Side-chain choices for a minibinder against a Mycobacteroides DesT-like protein

The chemical problem at this site is covering a largely nonpolar, helical surface while accommodating the polar and charged groups around it. The target was a DesT tetracyclin repressor-like C-terminal domain-containing protein from Mycobacteroides, possibly just one domain of it. The binder had 66 residues, arranged as two helices joined by a loop. Every structure and binding effect described here was computed, not measured.

Target sequence: MTRGLASTDPAVREILDSNRAVVTEHTLKRIVSGTPTPAQRMIARAWVVYIVDMCMAWLTDSIVDRAELRDLLIRSYDALSGVITDIGSA

Starting binder: SDREEVRYLVRLAKAYAIFYDIFSDPPDNGPFGLFGSPDDRAFRRFLKKNQRRLLVAAERLRRRAQ

The predicted pose of the binder on its target:
Amino acid sequence: MTRGLASTDPAVREILDSNRAVVTEHTLKRIVSGTPTPAQRMIARAWVVYIVDMCMAWLTDSIVDRAELRDLLIRSYDALSGVITDIGSA
Amino acid sequence: SDREEVRYLVRLAKAYAIFYDIFSDPPDNGPFGLFGSPDDRAFRRFLKKNQRRLLVAAERLRRRAQ
């Protein structure tokens, strides 16, 4: 998604890559008490992509109102947190 | 096209703004959102700076498309 535009402008690519990386690490710090595993990091990174895509889709076609969007995104975070916690306890 | 790339970038900046707002607001059942605690100030400042950088990049590309 972000790589298509970023491939034509290095500054844009750096901004988008750093946003994804920094939000991913922040999310992991809130969910994981120790050092995240590579699998936990992979899943958190994918969730950041998912949320951005959900917001992009909403801006294109707002089939739910903003309050409903907020509820959906927060519920997706709650589900993510459970998955990340579960694979860390295995 | 350049115009389509600029539209995409502006929409993406708006998407990040919505994302940040939603997760900075306190949840109904909690004291702070994912991004909204006092300990997240540097994180929020970074995100705001990068959102501003993205909008500046979009304007630069818009001028080149004209």
């Amino acid at each position: 998604m972000t790589r298509g535009l970023a491939s034509t402008d290095p500054a844009v690519r750096e901004i988008l890559d750093s946003n994804r990386a920094v939000v991913t690490e922040h999310t992991l710090k809130r969910i994981v008490s120790g050092t995240p595993t590579p699998a936990q990091r992979m899943i958190a990174r994918a969730w950041v992509v998912y949320i951005v895509d959900m917001c992009m889709a909403w801006l294109t076609d707002s089939i739910v109102d903003r309050a409903e969007l907020r509820d959906l995104l927060i519920r997706s975070y709650d589900a993510l947190s459970g998955v990340i916690t579960d694979i860390g306890s295995a | 096209s350049d115009r389509e790339e600029v539209r995409y970038l502006v929409r993406l900046a708006k998407a990040y703004a919505i994302f940040y707002d939603i997760f900075s607001d306190p949840p109904d059942n909690g004291p702070f959102g994912l991004f909204g605690s006092p300990d997240d100030r540097a994180f929020r400042r970074f995100l705001k700076k990068n959102q501003r950088r993205l909008l500046v990049a979009a304007e630069r590309l818009r001028r080149r498309a004209q």

Each variant was made from, and compared with, the best design so far, which I call the reference. Initially that was the starting binder, and mutations carried forward only where I say so.

With Y8I/Y16I/D21L, predicted affinity fell. The isoleucines reached less far than the tyrosines, losing target Met56 from position 8 and target Val52 from position 16, while leucine could not replace Asp21's salt bridge to target Arg66. Any of these first-helix losses could have mattered.

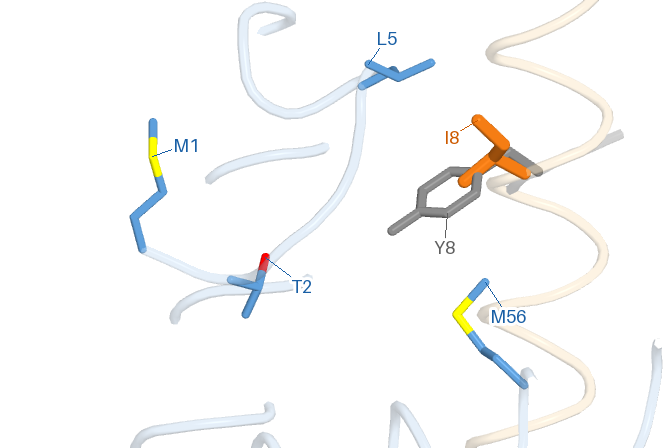
Y8I, with the old side chain gray, the new one orange, and target Met1, Thr2, Leu5 and Met56 blue. In every panel, a dashed line is a polar contact in that particular model; the description keeps to bonds found in a majority of the models.

A note on A15L/G33P/D40G: it sharply weakened predicted affinity. Binder Ala15 had sat against target Cys55 and Met56, and leucine also reached Val52, possibly crowding a tight spot. In the binder's loop, Pro33 lost glycine's backbone hydrogen bond to target Arg30. On the second helix, removing Asp40 cost a salt bridge to that arginine and a hydrogen bond to target His26.

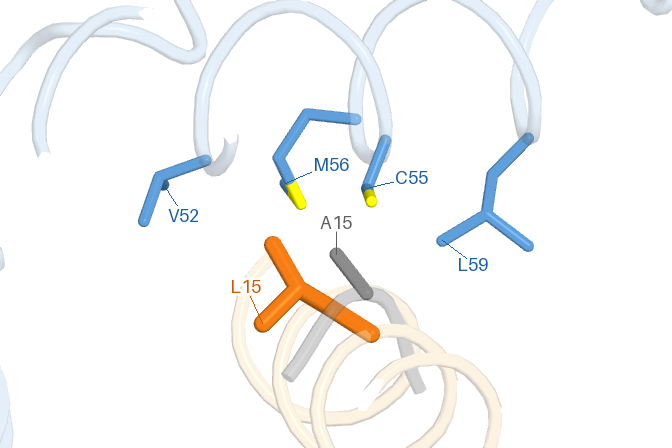
A15L beside target Val52, Cys55, Met56 and Leu59.

My read on I22L/F23P/D28P: a loss in predicted affinity. At the end of the binder's first helix, proline gave up Phe23's contacts with target Trp47, Leu73 and Ile74, and may have distorted the helix. Binder residue 22 shifted from target Leu69 and Arg70 to Leu73, while position 28 had no lasting partner either way.

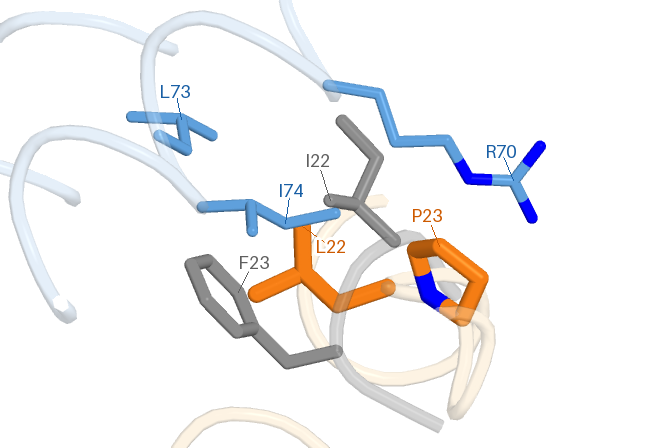
F23P and I22L near target Arg70, Leu73 and Ile74, with the old binder overlaid on the new pose.

When the loop was changed by P26W, modelled affinity held steady. The indole lay against target Leu73, Ile74 and Tyr77, but binder Phe23 lost Leu73 and Ile74. One ring apparently took over surface that another had already covered.

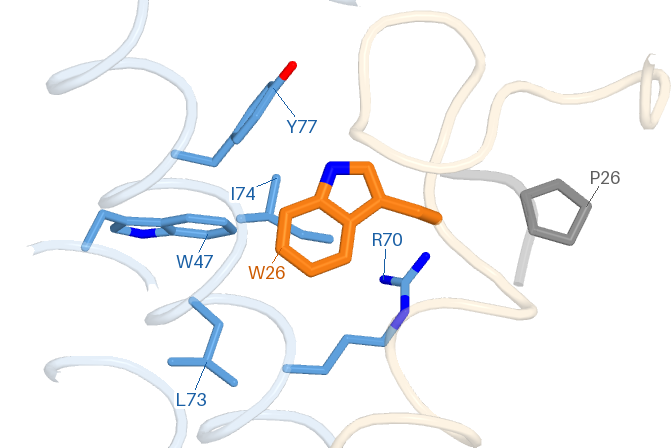
P26W among target Trp47, Arg70, Leu73, Ile74 and Tyr77.

As for D28E, it left predicted affinity about as it was. Neither acid at this loop position engaged the target consistently, so an extra methylene presumably had little to offer.

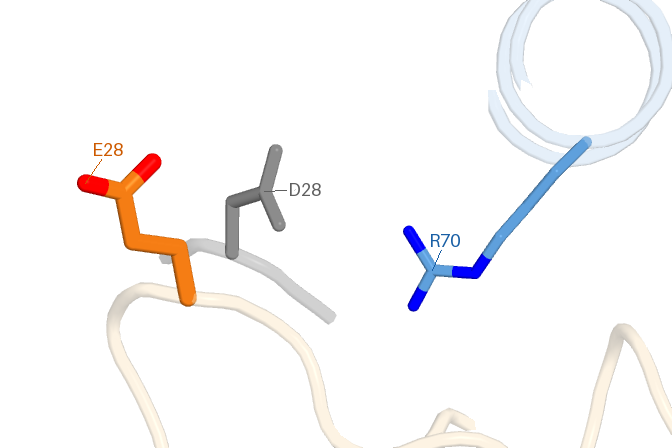
D28E with target Arg70.

I read Y20H as no real difference in computed affinity. Tyr20, on the binder's first helix, only grazed target Asn19, and histidine found no stable partner. The distant salt bridge from binder Arg60 to target Asp9 also disappeared, without evident cost.

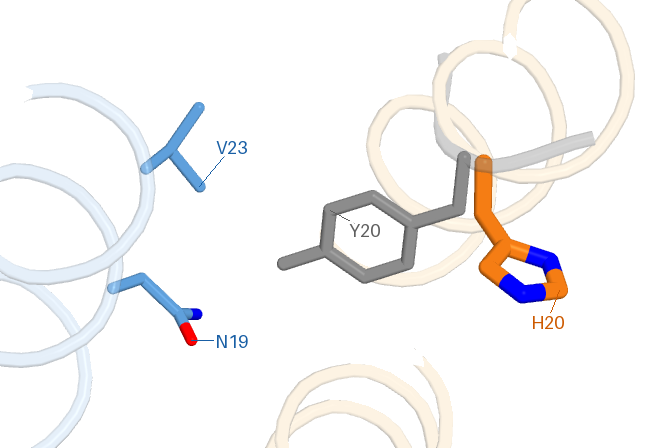
Y20H near target Asn19 and Val23.

Under L34E/F43S/F46M, predicted affinity dropped. Binder Leu34 had touched target His26, Arg30 and Tyr77, with backbone hydrogen bonds to the first two, whereas glutamate merely brushed Arg30. On the second helix, Ser43 hydrogen-bonded to target His26 but lost Val22 and Val23, and Met46 hardly reached target Ser18 and Val22. Reduced nonpolar coverage is a plausible cause.

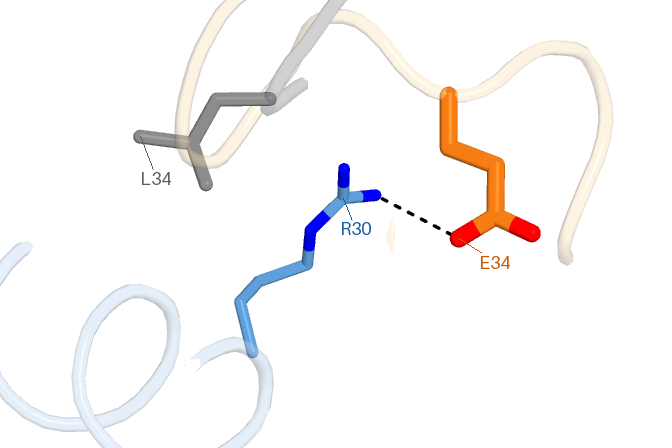
L34E beside target Arg30, with the old binder overlaid on the new pose.

A note on A15L/Y20F/N50H: it greatly weakened modelled affinity. Binder Leu15 again reached target Val52, this time losing Met56, and Phe20 made no lasting contact. On the second helix, His50 kept asparagine's hydrogen bond to target Ser18 but lost the one to Asn19. Both Leu15 variants fared badly, though neither isolated that mutation.

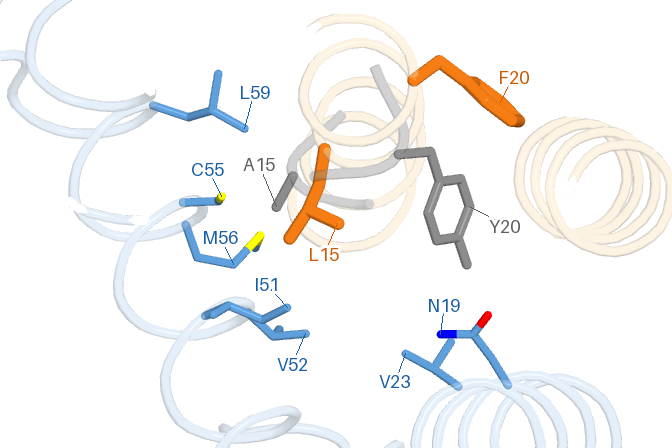
A15L and Y20F with target Asn19, Val23, Val52, Cys55 and Met56.

My read on F35S: essentially unchanged predicted affinity. Serine gave up the ring's contact with target His26. Meanwhile binder Phe32 met target Trp47 and binder Asp39 paired with target Lys29, so rearrangement around the loop may have compensated.

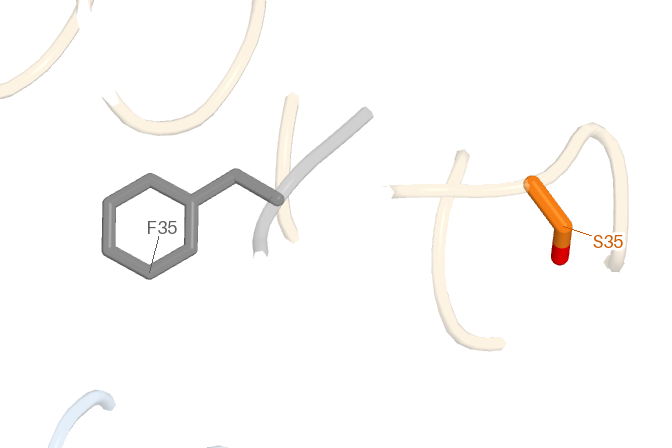
F35S, with the old binder overlaid on the new pose and no target residue close enough to draw.

With L54I alone, computed affinity fell. Leu54, on the binder's second helix, touched target Ile15 and Leu16, but isoleucine kept only Ile15. Binder Asn50 also lost its hydrogen bond to target Ser18. Leucine and isoleucine are isomers, so I suspect shape: branching next to the backbone seems to fit less well here.

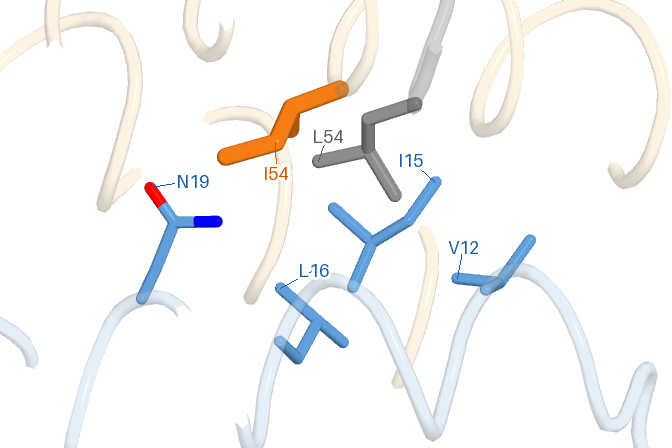
L54I facing target Val12, Ile15, Leu16 and Asn19.

As for A15N/F23N/R60H, it weakened predicted affinity severely. Binder Asn15 hydrogen-bonded to the backbone of target Val52 but lost Met56, placing a larger, polar group in nonpolar surroundings. Asn23 kept none of phenylalanine's hydrophobic contacts, and His60 lost the salt bridge to target Asp9. A new hydrogen bond need not repay the cost of stripping water from an amide.

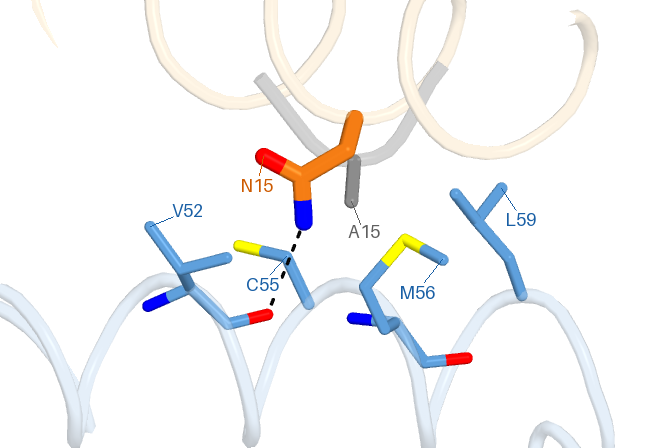
A15N beside target Val52, Cys55, Met56 and Leu59.

I read P31S as a gain in predicted affinity, and it became the reference. Neither residue at this loop position held a consistent target contact, so local contacts do not explain the result. Farther away, binder Asp2 met target Leu5 and binder Glu5 hydrogen-bonded to the backbone of target Gly4. Releasing proline's backbone constraint may have let the binder settle differently.

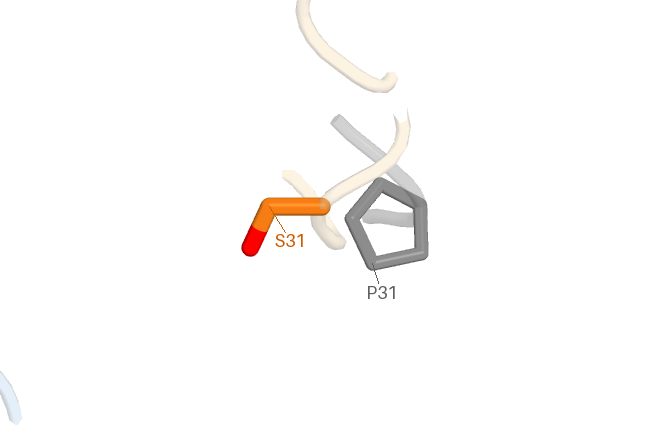
P31S, with no target residue close enough to draw.

With E4A/Y8A/F23Y added, predicted affinity rose, and these mutations joined P31S in the reference. Binder position 4 had no regular partner before or after, and Ala8 gave up tyrosine's contacts with target Met1 and Met56. Binder residue 23 left target Trp47, Leu73, Ile74 and Tyr77 to lie against and hydrogen-bond with His26. In the resulting model, binder Phe32 covered that hydrophobic patch, so both regions had a partner. That is an attractive explanation, but no variant isolated F23Y.

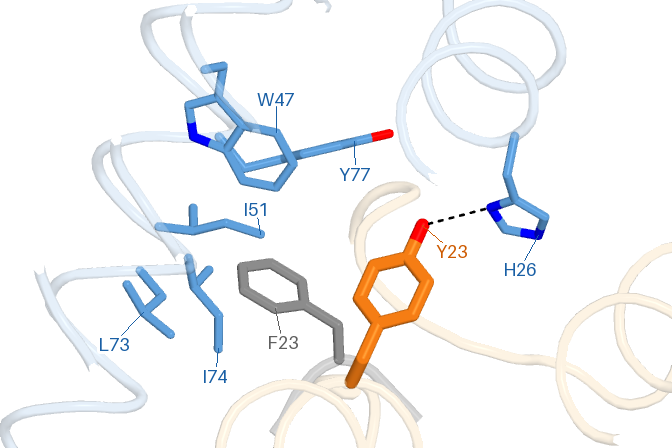
F23Y among target His26, Trp47, Ile51, Leu73, Ile74 and Tyr77.

A note on I18L: it left modelled affinity about level with the new reference. Leucine kept this first-helix position's contacts with target Cys55, Trp58 and Leu59 and added Leu69, to no clear benefit.

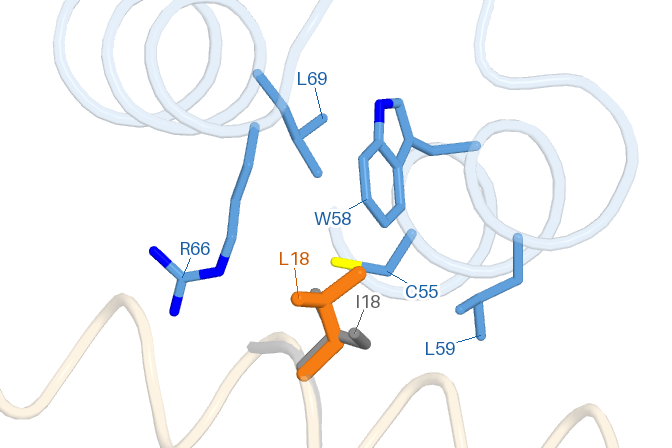
I18L near target Cys55, Trp58, Leu59, Arg66 and Leu69.

My read on P27E/D40N/N50T: a large loss in predicted affinity. Binder Glu27 lost proline's contact with target Ile74. Neutral Asn40 still hydrogen-bonded to target His26 but could not form the salt bridge to Arg30. The shorter Thr50 kept a hydrogen bond to target Asn19 while losing those to Ser18 and the Ile15 backbone. The thinning of both polar networks probably contributed.

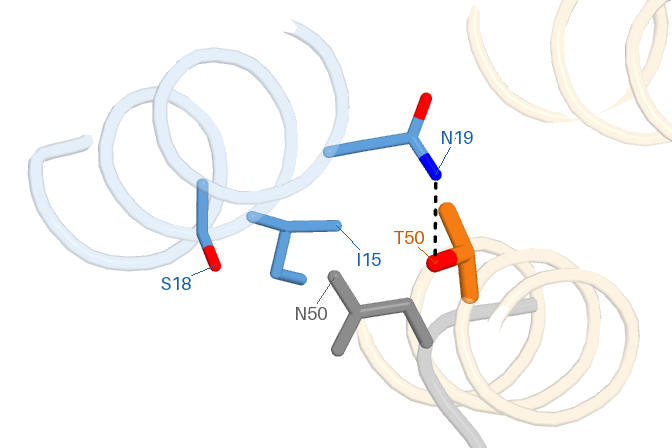
N50T facing target Ile15, Ser18 and Asn19.

Through Y16F/I18V/D39E, computed affinity held steady. Binder Phe16 retained target Asn19 and Val52 and added Leu16, suggesting that the hydroxyl was dispensable. Binder Val18 kept isoleucine's partners, and Glu39 lost the salt bridge to target Lys29. Small opposing effects could have cancelled.

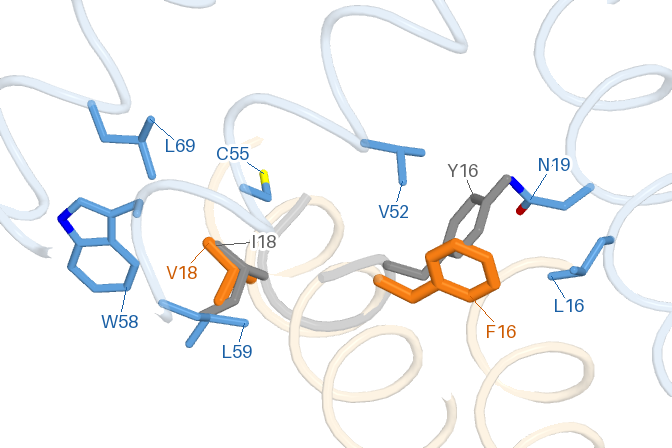
I18V and Y16F with target Leu16, Asn19, Val52, Cys55, Trp58 and Leu59.

As for G30S/D40N/L61K, it cut predicted affinity sharply. Ser30 in the binder's loop only skimmed target Ile74 and Asp78, and Asn40 again lacked the salt bridge to target Arg30. Binder Leu61 had rested against target Leu5, Ala6 and Asp9, whereas lysine scarcely reached Asp9 despite its complementary charge.

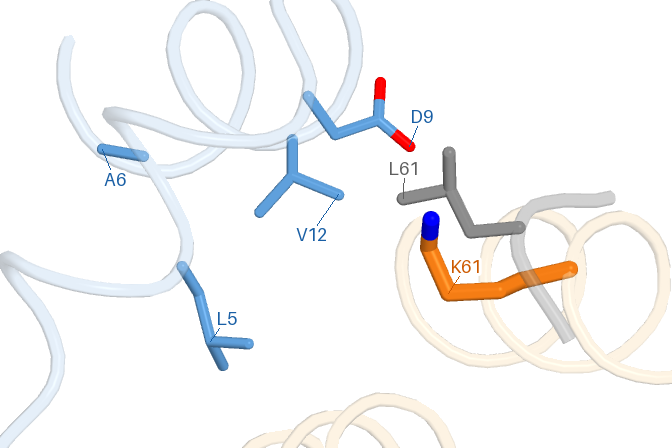
L61K near target Leu5, Ala6, Asp9 and Val12.

I read A57G/R60L/A65S as a major loss in modelled affinity. Binder Leu60 could not pair with target Asp9, Gly57 made only glancing contacts, and Ser65 lost a faint contact with target Leu5. The same salt bridge had vanished harmlessly with Y20H, so it may not be the whole explanation. Glycine and serine favor helices less than alanine does and might have loosened the second helix.

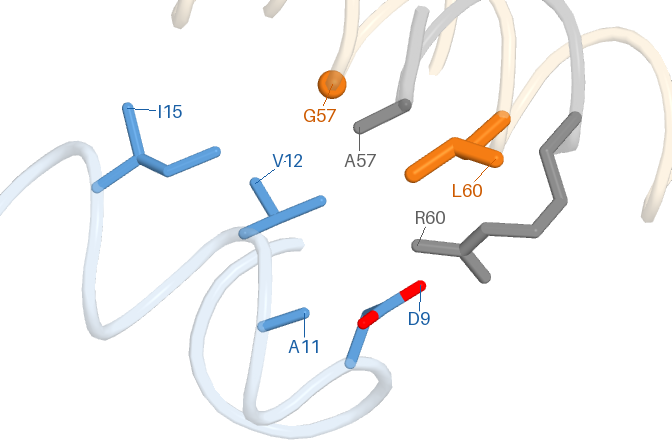
R60L and A57G with target Asp9, Ala11, Val12 and Ile15.

With F19Y, predicted affinity declined. Phe19, on the binder's first helix, lay against target Val23 and Ile51. Tyrosine kept Ile51, exchanged Val23 for Val52 and hydrogen-bonded to target Asn19. Binder Leu12 also lost target Leu16, and binder Ile22 lost target Leu69, so accommodating the hydroxyl may have disturbed packing along the helix.

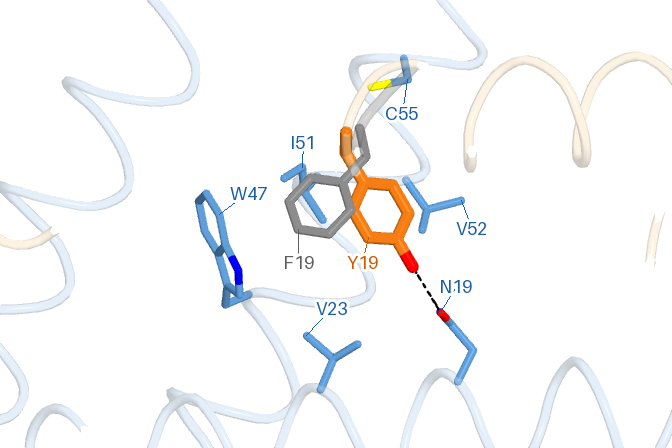
F19Y among target Asn19, Val23, Trp47, Ile51, Val52 and Cys55.

The best design overall carried E4A/Y8A/F23Y/P31S. It was predicted to bind better than the starting binder, and its interface was modelled with confidence.

Final binder: SDRAEVRALVRLAKAYAIFYDIYSDPPDNGSFGLFGSPDDRAFRRFLKKNQRRLLVAAERLRRRAQ

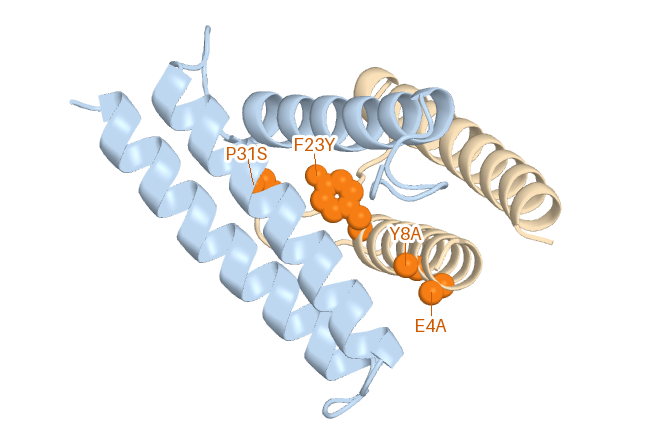
The final complex, with the target pale blue, the binder pale orange and side chains that differ from the start as orange spheres.

The predictions favor a first helix with a closely fitted nonpolar face, formed by binder Leu12, Ala15, Tyr16, Ile18, Phe19 and Ile22. Position 19 preferred phenylalanine to tyrosine, while 16 accepted either ring and 18 accepted isoleucine, leucine or valine. Position 15 probably needs to stay small, although larger residues appeared only alongside other mutations. Around the loop, the favored arrangement had binder Ser31, binder Tyr23 against target His26, and an aromatic ring covering target Trp47, Leu73, Ile74 and Tyr77.

On the second helix, the predictions favor Asp40 linking target His26 and Arg30, Asn50 hydrogen-bonding to target Ser18 and Asn19, and Arg60 near target Asp9. They also favor phenylalanines at binder positions 43 and 46 and leucines at 54 and 61, though of all these only Leu54 was tested alone. The changes they discourage are bulk at 15, a hydroxyl at 19, isoleucine at 54, loss of the charge at 40 and, more tentatively, helix-weakening residues near the binder's C terminus.